# Editing a nanobody against a Thermococcus DUF4258 protein

The target is a DUF4258 domain-containing protein from Thermococcus.

Target sequence: MVEVRFTGHAVEALRKREIAGEDVISALQNPDIRAVDMLTGHFIAVKKNGRWLVVVYDAAHEGIEVVTVYEVSRKTQIERRIKKGRWVEV

Starting nanobody, numbered sequentially along the chain: QWQLVESGGGLVQAGGSLRLSCTASGFTFTPDIMGWYRQTAGNEREWVAFIGIEGKPLYADSVKGRFTISRDNAKNTVYLQMNSLKPEDTAVYYCATYNFGTTGGSPPPGYWGQGTPVTVSS

Predicted starting complex, target first:
Amino acid sequence: MVEVRFTGHAVEALRKREIAGEDVISALQNPDIRAVDMLTGHFIAVKKNGRWLVVVYDAAHEGIEVVTVYEVSRKTQIERRIKKGRWVEV
Amino acid sequence: QWQLVESGGGLVQAGGSLRLSCTASGFTFTPDIMGWYRQTAGNEREWVAFIGIEGKPLYADSVKGRFTISRDNAKNTVYLQMNSLKPEDTAVYYCATYNFGTTGGSPPPGYWGQGTPVTVSS
């Protein structure tokens, strides 16, 4: 069983942006897009649930740590990062 | 129960080379991603390189051109060839594996080894 925890920054992001923790877990479990951020090495899980939810996380031996979360309204913001090679799909 | 066993670390002079290896044993599945992180004392772990199941490599900018990652899926083993080593490459190097197939709705786990130290002297 994989433990999922949130950094203090991620907890603040959830509250500030009114993102449900259940939506974050859903994105981690069954993303529409899964990628690696080539600048940081963080994993990226993207899930469309009305808006485009982006979950930035690390997968460490103690489990998954969510670094931050946010939403974007336009798919082009995601597509641009992939097109530029900043995010590489895995 | 599975294990990740790193090897190949050690002490080398600047400009030298080392080859790290890591074998994932104890399960019959092939990891989707195998790769390497490194960590110096007092710092967060830094991503070094990943390689996908079909052999597509990904590198951090700091090692691109000097390090080469490869994998042998029959052995569930990943390699990191480190050339033109610099003192700033000194770190503990950790093998990591990921499998994105999920069952029962759990998030995919990452598995890491205990690390192999690399010291590059000037």

All structures and binding effects here are computed predictions, untested at the bench.

## Round 1: L58I

The binder's Leu58, in CDR2, rests against target Met38 and Val88. Compared with the starting design, the L58I binder shows a predicted loss of affinity. It has no reliable modeled pose, but isoleucine branches closer to the backbone, which may spoil the fit. Leucine stays.

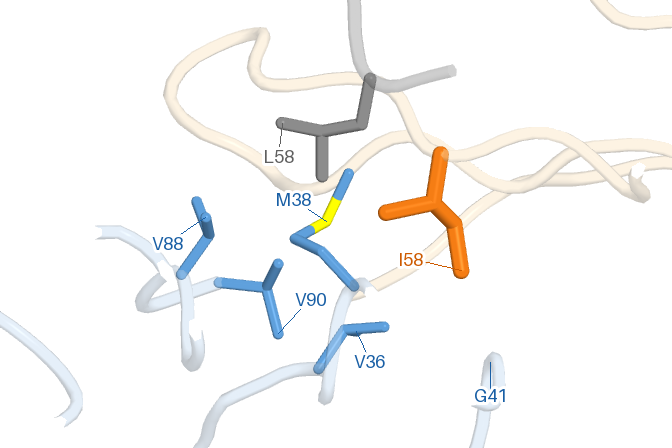
L58I, with the old side chain gray, the new one orange, and target residues including Val36, Met38 and Val88 blue. These views use one predicted model apiece and draw its polar contacts as dashes; a bond that most other predictions lack is treated as absent in the text.

## Round 2: P107D and P109N

In CDR3, Pro107 touches target Val4, Leu28 and Gln29, while Pro109 touches target Val2. For this pair, binding is expected to hold about level.

The binder docks differently: Asp107 has no stable partner, and Asn109 meets target Arg5 and hydrogen-bonds to the backbone of target Phe6. The new contacts may offset the lost ones. The start remains the working design.

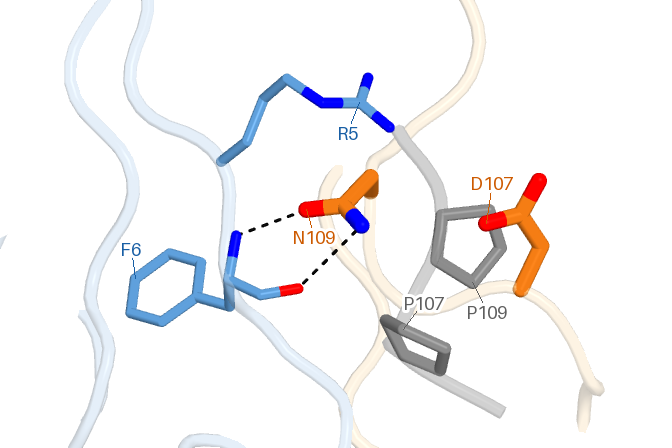
P107D and P109N near target Arg5 and Phe6, with the old binder overlaid on the new pose.

## Round 3: Y98F and P107L

Tyr98 in CDR3 lies against target Phe43 and Ala59, hydrogen-bonding to the latter's backbone, and Pro107 sits on target Val4, Leu28 and Gln29. Together, Y98F and P107L are predicted to make the nanobody bind better.

Phe98 loses the hydrogen bond but keeps both neighbors, and Leu107 contacts target Val2, Leu28, Gln29 and Ile64. Nonpolar side chains plausibly suit this greasy surface, though neither edit can be credited alone. Both enter the working design.

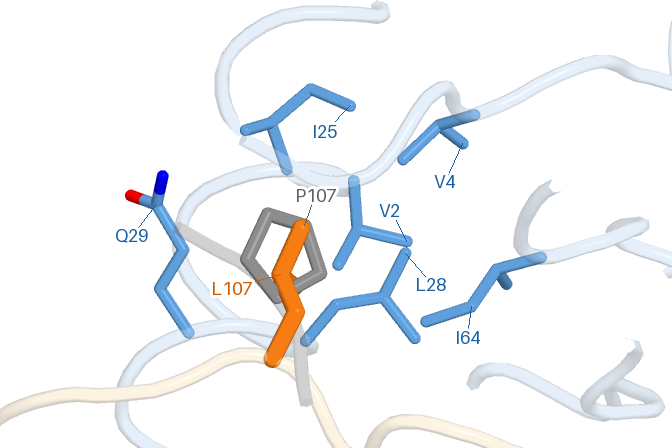
P107L among target Val2, Val4, Ile25, Leu28, Gln29 and Ile64.

## Round 4: F50W and Y111I

Phe50 in CDR2 presses on target Val36 and Phe43, while Tyr111 in CDR3 has no lasting contact. Given these edits, predicted binding drops sharply, and no dependable pose emerges. Tryptophan may be too bulky here, although losing Tyr111 could also matter. Neither edit is kept.

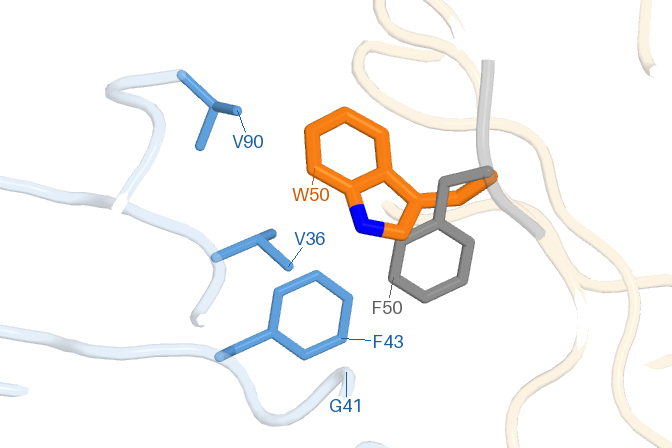
F50W beside target Val36, Gly41, Phe43 and Val90.

## Round 5: G101E

Gly101 in CDR3 has no consistent partner on the target. For G101E, the prediction is weaker binding. The placement is uncertain, so contacts cannot explain the loss, but a negative charge may be unwelcome in this part of the loop. Glycine stays.

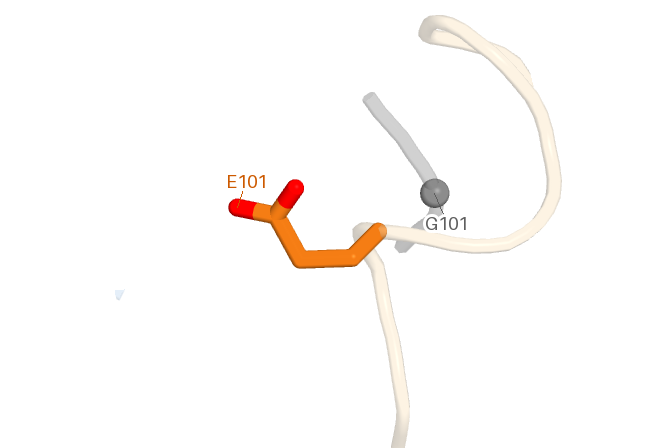
G101E, with no target residue close enough to draw.

## Round 6: F100E and G101D

Phe100 in CDR3 touches target Arg34, Phe43 and Val90, while neighboring Gly101 is unengaged. Carrying both acidic replacements, the binder is predicted to bind far more weakly than the working design.

It cannot be placed with confidence. Glutamate could in principle pair with target Arg34, but that probably would not repay the loss of an aromatic ring. Both edits are dropped.

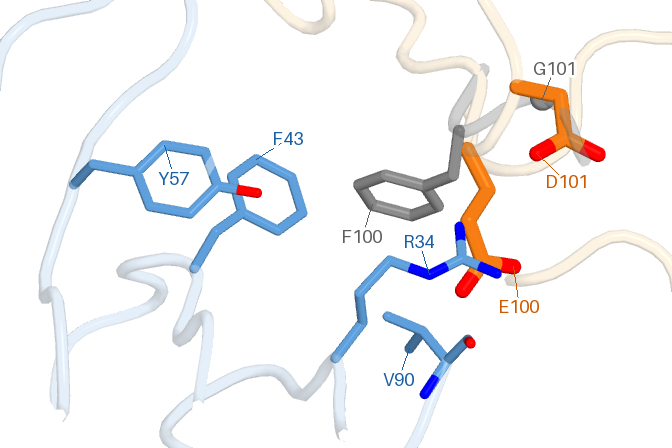
F100E and G101D overlaid on the earlier pose, near target Arg34, Phe43, Tyr57 and Val90.

## Round 7: F98W and L107F

The binder's Phe98 contacts target Phe43 and Ala59, and its Leu107 contacts target Val2, Leu28, Gln29 and Ile64. Against the working design, this variant shows a large loss of predicted affinity. No clear pose results. Both side chains grow, so crowding at either site is a plausible cause, and the pair is set aside.

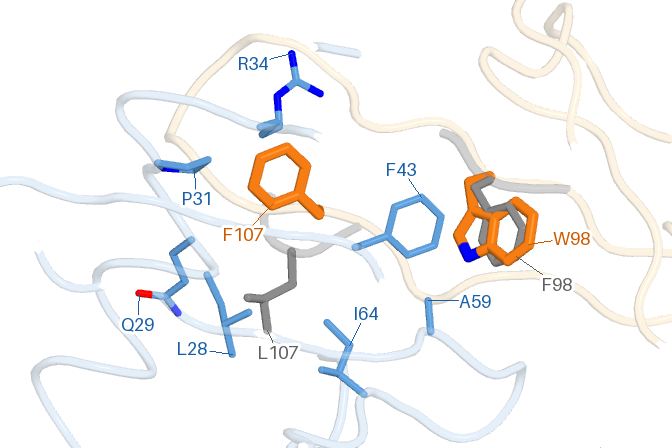
F98W and L107F overlaid on the earlier pose, with target residues including Leu28, Gln29, Phe43 and Ala59.

## Round 8: S106D and G110R

In CDR3, Ser106 grazes target Gln29, and Gly110 brushes target Ala59, Ala60 and His61. With these edits, binding is expected to fall. The pose is unresolved; arginine may lack room where glycine fits, or the aspartate may be at fault. Neither carries forward.

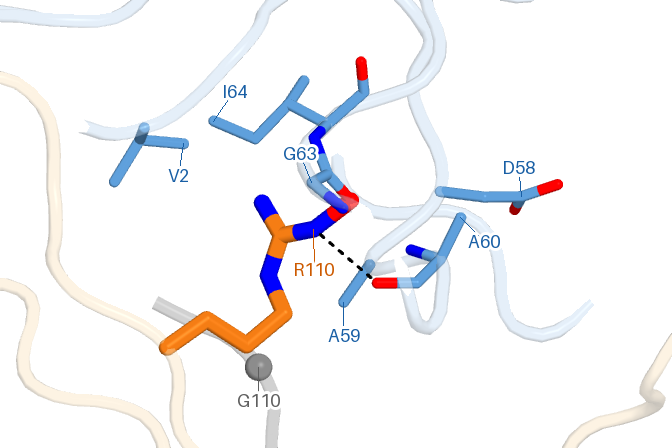
G110R near target residues including Ala59, Ala60, Gly63 and Ile64.

## Round 9: P108T

Pro108 in CDR3 makes only glancing contact with target Ile64. P108T is predicted to make the nanobody bind much worse, and it yields no trustworthy pose. So light a contact hardly explains the loss, which suggests that proline helps shape the loop or that a polar, branched residue fits poorly. Proline stays.

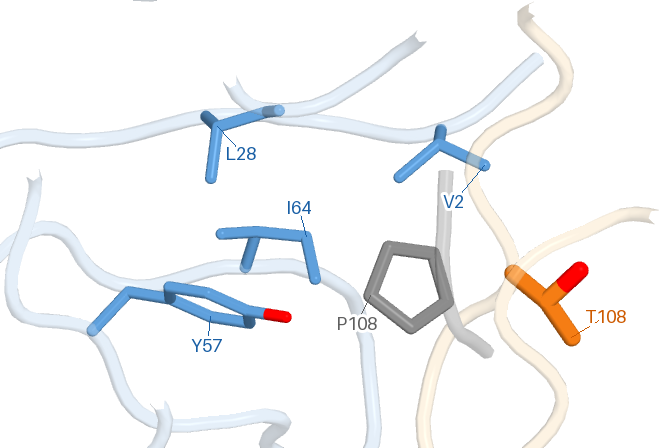
P108T among target Val2, Leu28, Tyr57 and Ile64.

## Round 10: F100Y and P108T

This round repeats P108T, near target Ile64, and adds a hydroxyl to the binder's Phe100, which lies against target Arg34, Phe43 and Val90. Predicted binding drops steeply, leaving the docking uncertain. P108T alone does similar damage, so tyrosine offers no evident rescue and its own effect is unknown. Both are discarded.

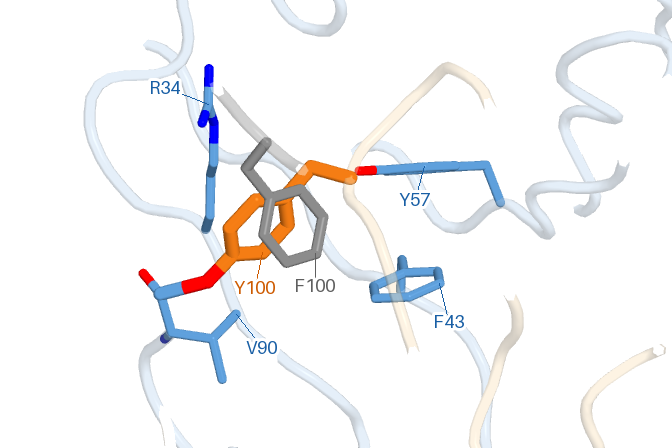
F100Y beside target Arg34, Phe43, Tyr57 and Val90.

## Round 11: L58D and S106I

The binder's Leu58 now covers target Val36, Met38 and Val88, while its Ser106 skims target Gln29. The computed verdict on this pair is far weaker binding. No convincing pose is found. Putting a charge on a hydrophobic patch is probably costly, though S106I may contribute. The working design stands.

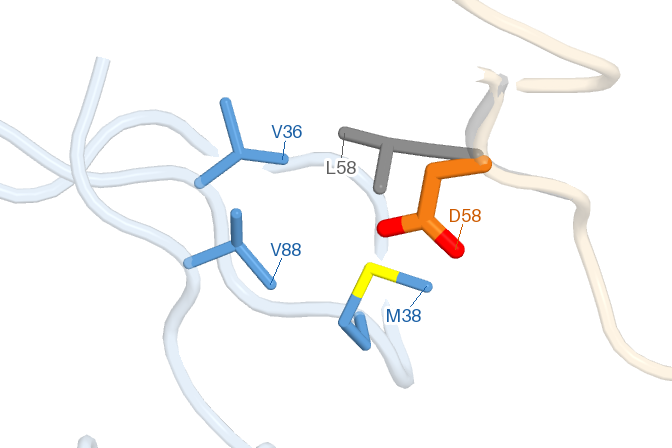
L58D overlaid on the earlier pose, beside target Val36, Met38 and Val88.

## Round 12: T30I and G52L

Neither Thr30 in CDR1 nor Gly52 in CDR2 holds a stable contact with the target. Carrying T30I and G52L, the binder is greatly improved in predicted binding.

Leu52 reaches target Val90, while Ile30 remains unengaged. The added hydrophobic contact makes G52L the likelier contributor, but the edits are not tested separately. Both join the working design.

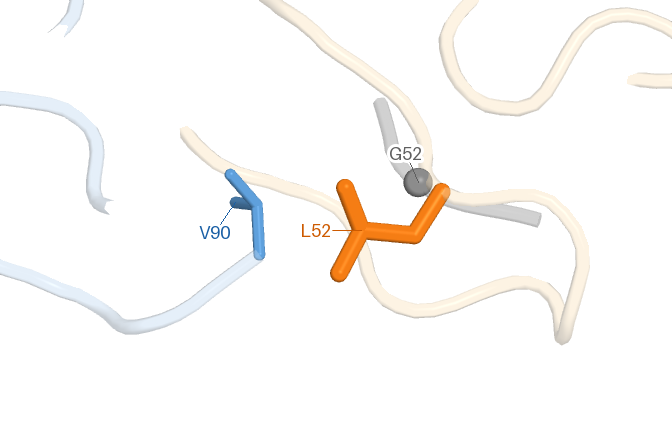
G52L beside target Val90.

## Round 13: P109S

Pro109 in CDR3 leans on target Val2. Compared with the working design, the P109S binder shows a gain in predicted affinity.

Ser109 keeps that contact. Elsewhere, the binder's Phe98 gains target Tyr57 and Ile64, and its Leu107 gains target Val4. Removing proline's backbone constraint may let the loop settle more snugly. The edit is kept.

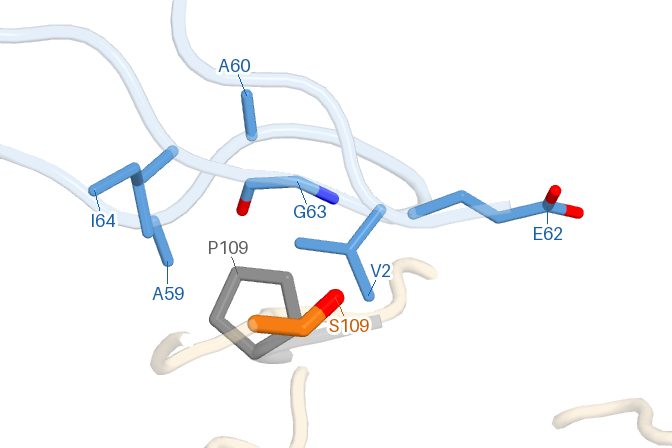
P109S with target residues including Val2, Glu62, Gly63 and Ile64.

## Round 14: G101Y and P108M

The binder's Gly101 now lightly touches target Leu28 and Gln29, and its Pro108 nestles against target Leu28, Tyr57 and Ile64. For this pair, binding is expected to stay about the same.

Tyr101 meets target Val2, and Met108 meets target Phe43, Tyr57 and Ala59. The binder's backbone adds hydrogen bonds from Gly105 to target Arg34 and from Ser106 to target Leu28. However, its Phe98 loses target Tyr57 and Ile64, and its Phe50 loses target Gly41. Gains and losses appear to cancel, and neither edit is adopted.

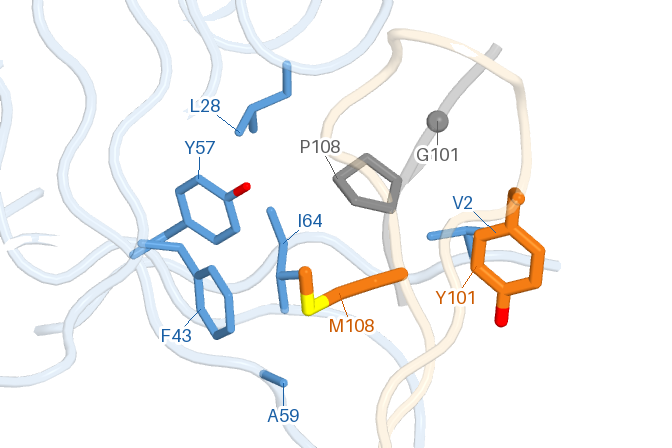
G101Y and P108M with target residues including Val2, Phe43, Tyr57 and Ala59.

## Round 15: T103L

Thr103 in CDR3 touches and hydrogen-bonds to target Asn30. T103L is predicted to make little difference to binding. Leucine finds no lasting partner, suggesting that the hydrogen bond adds little, perhaps because water competes for it. Threonine stays.

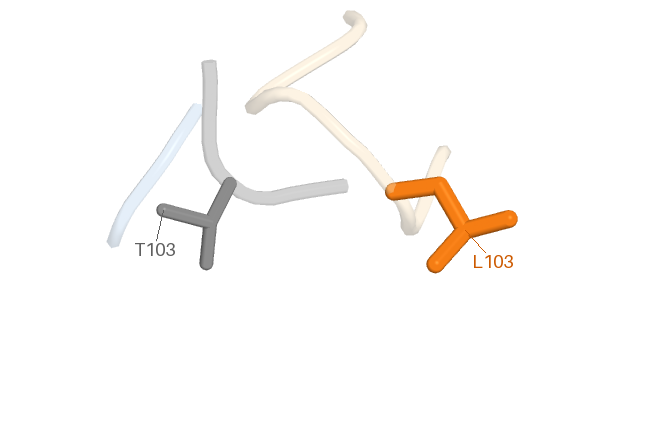
T103L, with the old binder overlaid on the new pose and no target residue close enough to draw.

## Round 16: P108D and G110E

The binder's Pro108 sits against target Leu28, Tyr57 and Ile64, and its Gly110 forms backbone-to-backbone hydrogen bonds with target Glu62 and Gly63. Given these edits, predicted binding falls heavily.

The pose shifts. Asp108 only grazes target Met1 and Val2, and Glu110 hydrogen-bonds to the backbone of target Gly63. Despite some new contacts elsewhere, the packing gained in round 13 disappears. Acidic groups probably suit neither the hydrophobic patch nor the neighborhood of target Glu62. Both edits are rejected.

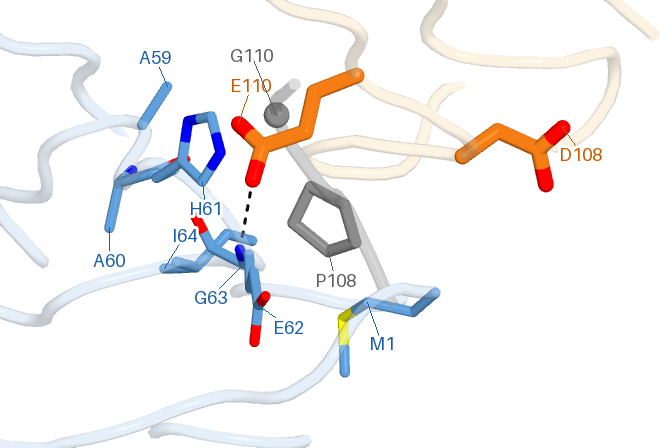
P108D and G110E with target residues including Met1, Glu62, Gly63 and Ile64.

## The final design: T30I, G52L, Y98F, P107L and P109S

The best design overall is the one from round 13, predicted to bind far better than the start.

Final sequence: QWQLVESGGGLVQAGGSLRLSCTASGFTFIPDIMGWYRQTAGNEREWVAFILIEGKPLYADSVKGRFTISRDNAKNTVYLQMNSLKPEDTAVYYCATFNFGTTGGSLPSGYWGQGTPVTVSS

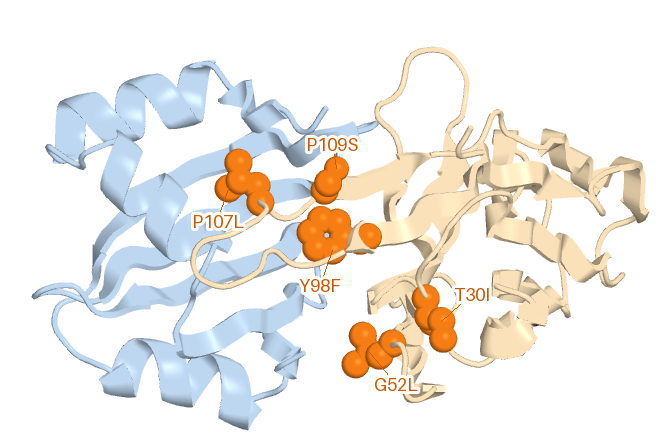
The final complex, with the target pale blue, the binder pale orange, and side chains that differ from the start as orange spheres.

## What this target wants

The predictions favor well-fitted hydrophobic side chains. The binder's Trp47, Phe50 and Leu58 cover the patch around target Val36, Met38 and Gly41, while its Leu52 and Phe100 meet target Val90. Phenylalanine at binder position 98 and leucine at 107 suit the surfaces around target Phe43 and Val4, respectively.

In CDR3, they also favor proline at 108, a more flexible serine at 109, and glycine at 110, whose backbone pairs with the target's. Position 103 looks more forgiving.

They argue against isoleucine at 58, threonine at 108 and glutamate at 101. Paired edits also caution, less conclusively, against larger rings at 50 and 98, a ring at 107, and charges at 58, 100, 106, 108 and 110.